Client: What surface does this nanobody cover on its target, the archaeal nickel-type superoxide dismutase maturation protease?

Target: MSEDSGDTCLVRINGDSMWPTLRDGDEVECDLGAYEKAPPKVGEIVLSIHPLKSSVRVVKRVTRMNEKGQAILEGDNPDPLATTDSHAFGPVSIHLILGRIVTLDEE

Starting nanobody: EVQLVESGGGLVQPGGSLRLSCAASGGTSSNFIMGWFRQAPGKEREFVAAITSRYGRTAYADSVKGRFTISADNSKNTAYLQMNSLKPEDTAVYYCAKLSLTTDDDWGQGTLVTVSS

Consultant: It covers strands bearing Cys9, Val11, Leu47 and Leu98, a helical turn at His95 and Leu96, and loops carrying Asp7, Leu32, Glu36 and Arg57, all target residues. Numbering is sequential along each chain, with no antibody scheme. Every structure and outcome here is computed rather than measured.

Client: What does Tyr55Trp/Arg57Gln do in the binder's CDR2?

Consultant: It is predicted to be deleterious. Binder Tyr55 hydrogen-bonds to target Asp7, and binder Arg57 to the backbone of target Tyr35, Ile94 and Ile97. Tryptophan lacks the hydroxyl and glutamine is shorter and uncharged, so either could explain why the variant has no reliable placement.

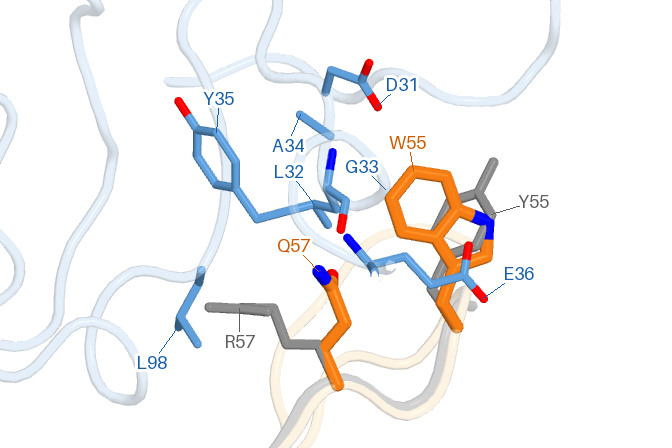
Tyr55Trp/Arg57Gln is overlaid on the earlier pose near target Leu32, Tyr35 and Glu36, with old side chains gray, new ones orange and target residues blue. These views use one predicted model apiece and draw its polar contacts as dashes; the text follows the consensus of the predictions, so the two can differ.

Client: And Arg57Asn/Leu99Trp, in CDR2 and CDR3?

Consultant: This underperforms the starting design in silico, and its pose is uncertain. Asparagine probably cannot reach the backbone groups that the binder's arginine holds. Tryptophan also adds bulk where binder Leu99 rests against the target's own Arg57.

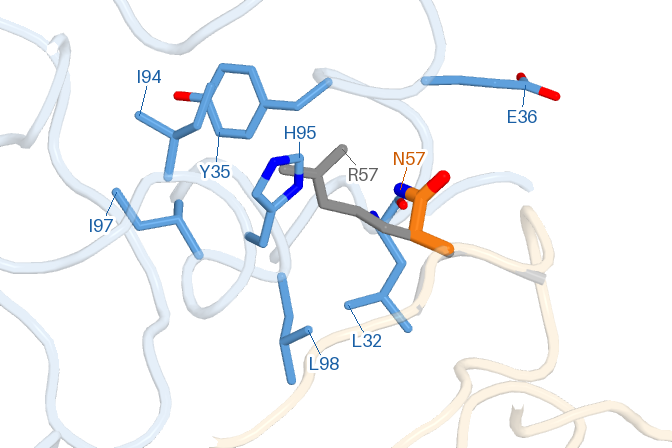
Arg57Asn is overlaid on the earlier pose near target Tyr35, Ile94 and Ile97.

Client: What about Arg57Tyr/Asp105Arg?

Consultant: The pair is computed to be unfavorable. Besides removing the CDR2 arginine, it turns binder Asp105, a CDR3 salt-bridge partner of target Arg57, into a like charge. No dependable pose emerges, and the starting design remains the running best.

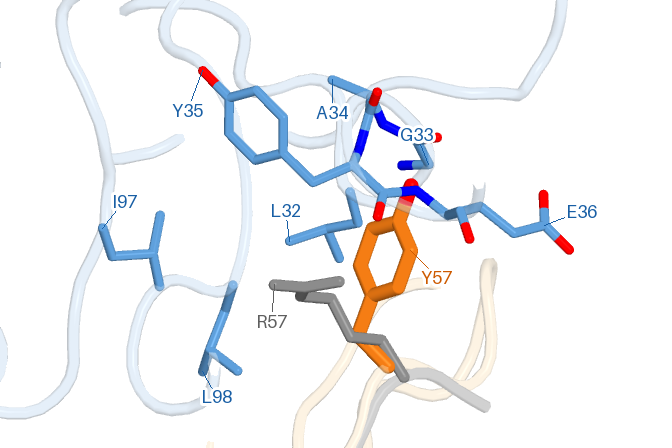
Arg57Tyr is overlaid on the earlier pose near target Tyr35, Glu36 and Ile97.

Client: How does Thr52Ile/Ser53Val/Leu101Phe fare?

Consultant: It is predicted to boost binding and becomes the running best. In CDR3, Phe101 keeps leucine's contacts with target Val11, Leu47 and the Arg12 backbone, and adds target Cys9, Arg57 and Leu98. In CDR2, Ile52 packs against target Leu32, which threonine only grazes, while position 53 makes no lasting contact. Binder Arg57 trades target Tyr35 for the Leu32 backbone and a Glu36 salt bridge. Fuller hydrophobic packing is a plausible cause, though no replacement is isolated.

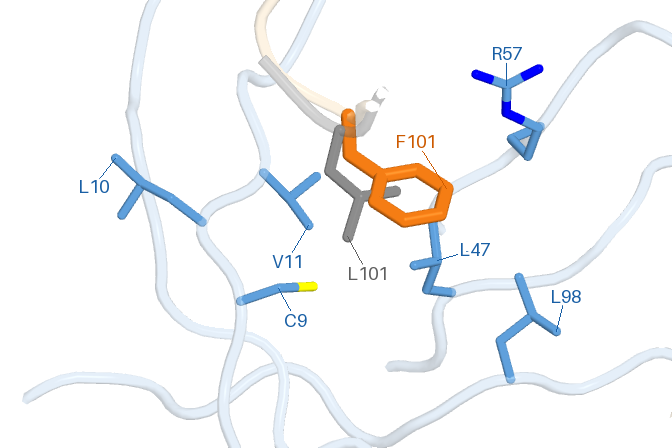
Leu101Phe is shown among target Cys9, Val11, Leu47 and Leu98.

Client: What happens with Thr58Ala/Asp105Gln?

Consultant: The change is predicted to be neutral and is not kept. Binder position 58 only brushes target His95 either way. Gln105 gives up the salt bridge to target Arg57, while the binder's framework gains contact with target Val56 and loses target Ser54. The bridge appears dispensable, or its loss is offset.

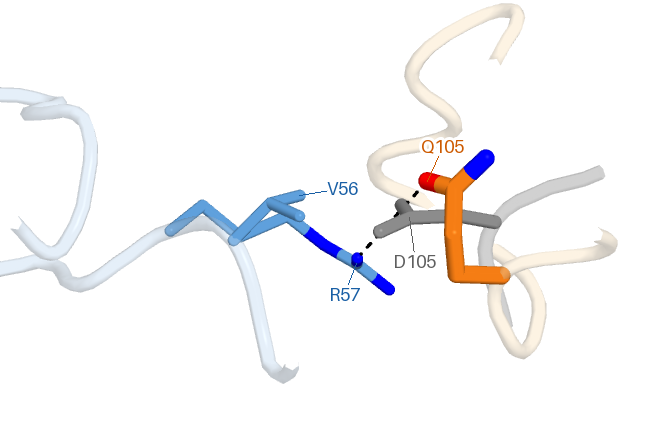
Asp105Gln is shown near target Val56 and Arg57, with the old binder overlaid on the new pose.

Client: And Asn31Thr/Ala59Tyr/Leu99Trp, with a replacement in each CDR?

Consultant: It is predicted to diminish binding. Binder position 31 stays marginal, but the new rings add contacts: Tyr59 with target His95, Leu96 and Leu98, and Trp99 with target Ile49, Arg57 and Leu98. Tyr59 also hydrogen-bonds to the target's Ile97 backbone, while binder Arg57 loses that bond. The extra packing may come at the arginine's expense.

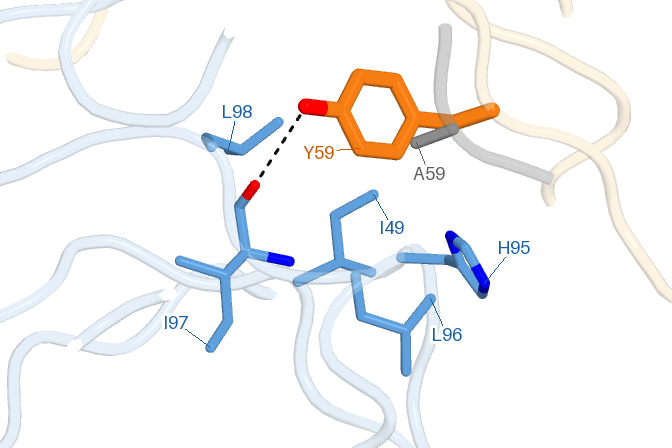
Ala59Tyr is shown beside target His95, Leu96, Ile97 and Leu98.

Client: What comes of Arg54Thr/Ser100Tyr/Phe101Met?

Consultant: It is computed to be strongly unfavorable, with no trustworthy pose. Binder Arg54 hardly meets target Asp7, so CDR3 is the likelier source. Methionine gives up the broad ring of Phe101, and tyrosine may crowd position 100, whose backbone hydrogen-bonds to target Arg57.

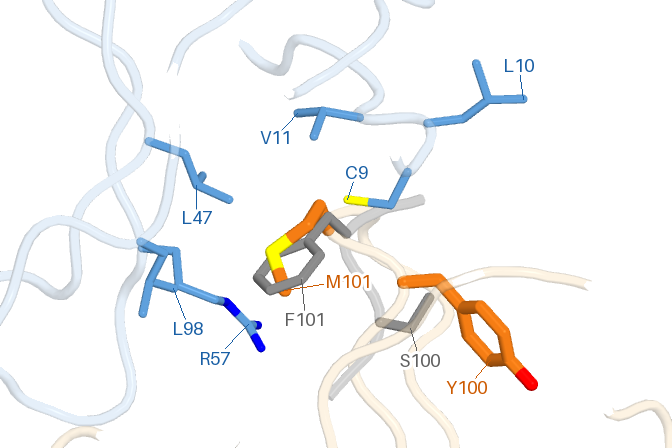
Phe101Met and Ser100Tyr are shown near target Val11, Leu47, Arg57 and Leu98.

Client: How about Ser30His/Phe32Ala/Arg54Lys?

Consultant: This design outperforms the running best in silico and takes its place. Binder Lys54 forms a salt bridge with target Asp7, which the arginine only skims. The CDR1 positions, 30 and 32, have no persistent target contact before or after. The bridge is the visible gain, but indirect effects on loop shape could contribute.

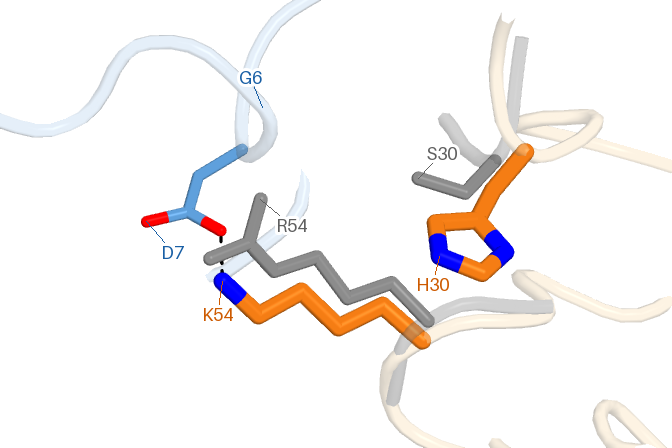
Arg54Lys and Ser30His are shown with target Gly6 and Asp7.

Client: What does Arg57Tyr/Phe101Tyr/Asp105Gln give?

Consultant: It is predicted to be very harmful, and the binder cannot be placed with confidence. It removes the arginine linking the binder to target Glu36 and the backbone of target Leu32, Ile97 and Leu98. It also brings a hydroxyl to the largely nonpolar patch around binder Phe101. Asp105Gln is less suspect, having appeared in a neutral design.

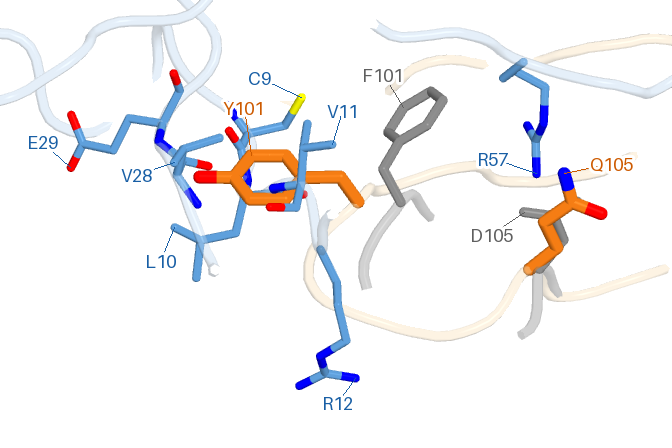
Phe101Tyr and Asp105Gln are overlaid on the earlier pose near target Val11, Arg12 and Arg57.

Client: And Ile33Leu/Ile52Val/Lys54Arg?

Consultant: These conservative replacements are predicted to diminish binding sharply. Binder Ile33 in CDR1 packs against target Leu32, and binder Ile52 against target Leu32 and Leu98. Leucine and valine leave only glancing contacts, and binder Phe101 loses target Leu98 too. Binder Arg54 keeps the salt bridge to target Asp7 and adds a hydrogen bond to the Gly6 backbone, so loosened hydrophobic packing is the likelier cause.

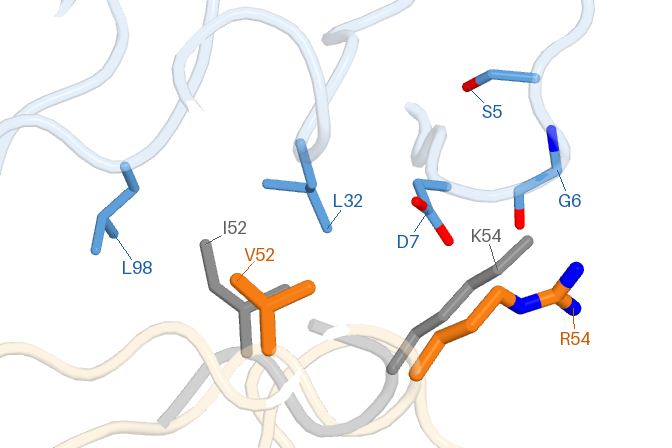
Lys54Arg and Ile52Val are shown with target Gly6, Asp7, Leu32 and Leu98.

Client: What is the prediction for Ile33Asp/Ser100Tyr?

Consultant: It is computed to be highly unfavorable. Aspartate puts a charge where the binder's isoleucine meets nonpolar target Leu32, and tyrosine replaces a small serine that just reaches target Arg57. With the pose unresolved, either may be responsible.

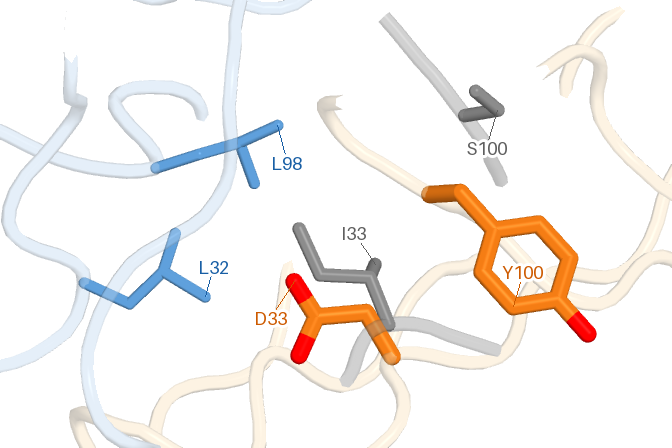
Ser100Tyr and Ile33Asp are overlaid on the earlier pose with target Leu32 and Leu98.

Client: How does Ile33Thr/Phe101Leu/Thr102Tyr compare?

Consultant: It underperforms by a wide margin in silico and yields no credible pose. Binder positions 33 and 101 both lose nonpolar surface, and tyrosine may be too large where binder Thr102 lies along target Leu10, Val11 and Arg12. The starting design docks with Leu101, so that reversion alone seems an incomplete explanation.

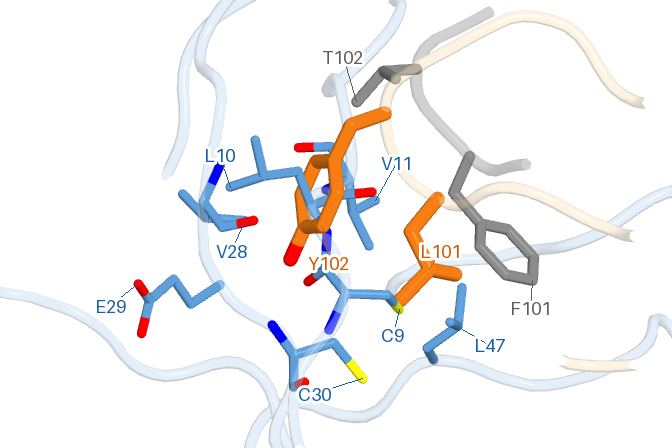
Phe101Leu and Thr102Tyr are overlaid on the earlier pose near target Cys9, Leu10, Val11 and Leu47.

Client: What about Ile33Phe/Ser100Phe/Asp105Asn?

Consultant: The set is predicted to be strongly deleterious, again without a settled pose. Binder position 33 stays hydrophobic, but a ring may fit poorly against target Leu32. Binder position 100 gains bulk too, and asparagine cannot keep the salt bridge to target Arg57.

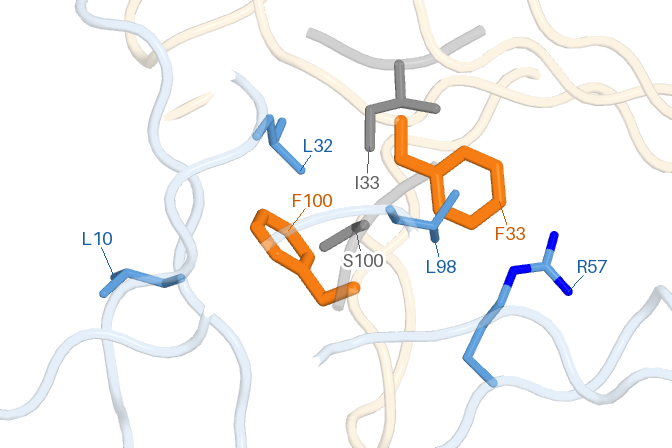
Ser100Phe and Ile33Phe are shown near target Leu32, Arg57 and Leu98.

Client: And Ile33Glu/Arg57Gln/Leu99Phe?

Consultant: A large drop in binding is predicted, and the placement is unreliable. The binder gains a charge beside target Leu32 and loses the arginine that pairs with target Glu36 and bonds to the nearby backbone. Either seems more costly than replacing binder Leu99, which has little contact to lose.

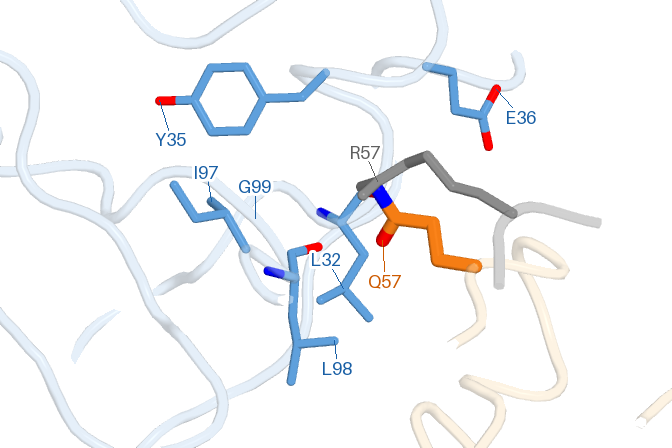
Arg57Gln is shown near target Leu32, Glu36, Ile97 and Leu98.

Client: What does Ser100Asn/Asp105Gln do in CDR3?

Consultant: It is predicted to be beneficial and becomes the running best. Binder Asn100, like serine, only grazes target Arg57, and Gln105 drops the salt bridge. However, the backbone of binder Phe101 gains a hydrogen bond to target Arg57. In the framework, Phe37 picks up target Val56 while Phe47 leaves target Ser54. The benefit may come from a subtle reseating, since the new side chains' own contacts do not explain it.

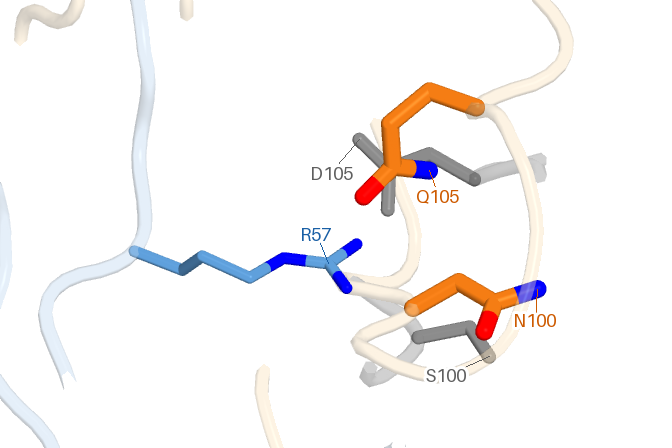
Ser100Asn and Asp105Gln are shown with target Arg57.

Client: How does Thr28Ile/Leu99Ile/Thr103Asn fare?

Consultant: It is computed to be unfavorable and is not kept. Binder position 28 stays off the interface, while positions 99 and 103 lose faint contacts with target Ile49 and Arg57, respectively. Binder Tyr55 gains packing against target Asp7, but binder Arg57 loses its bond to the target's Ile97 backbone. That distant loss may matter, though the contacts do not show how it arises.

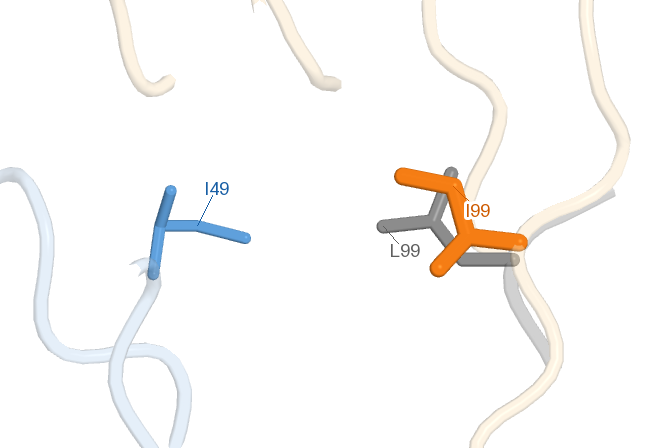
Leu99Ile is shown beside target Ile49.

Client: Which design is best overall?

Consultant: The one carrying Ser30His/Phe32Ala/Thr52Ile/Ser53Val/Arg54Lys/Ser100Asn/Leu101Phe/Asp105Gln. It far outperforms the starting design in silico, with a confidently modelled interface.

Its sequence: EVQLVESGGGLVQPGGSLRLSCAASGGTSHNAIMGWFRQAPGKEREFVAAIIVKYGRTAYADSVKGRFTISADNSKNTAYLQMNSLKPEDTAVYYCAKLNFTTDQDWGQGTLVTVSS

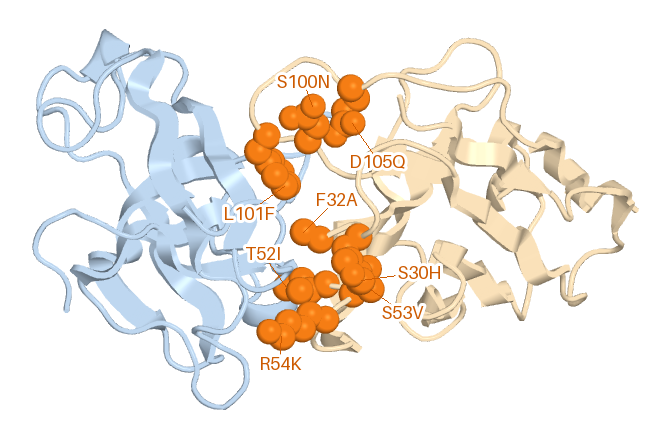
The whole final complex is shown with the target pale blue, the binder pale orange and side chains that differ from the start as orange spheres.

Client: So what does this target want from a binder?

Consultant: The predictions favor a close hydrophobic fit with polar anchors around it. On the binder, that means isoleucines at 33 and 52 against target Leu32, and phenylalanine at 101 over target Val11, Leu47 and Leu98, with Thr102 alongside, both bonding to target Arg12 through their backbones. They favor arginine at binder position 57 for target Glu36 and the neighboring backbone, and Lys54 and Tyr55 for target Asp7. Binder position 105 need not be acidic.

They disfavor replacing binder Ile33, Arg57 or Phe101, and placing aromatic rings at binder positions 59, 99 or 100. Every design tests several replacements together, so these preferences are inferred from combinations.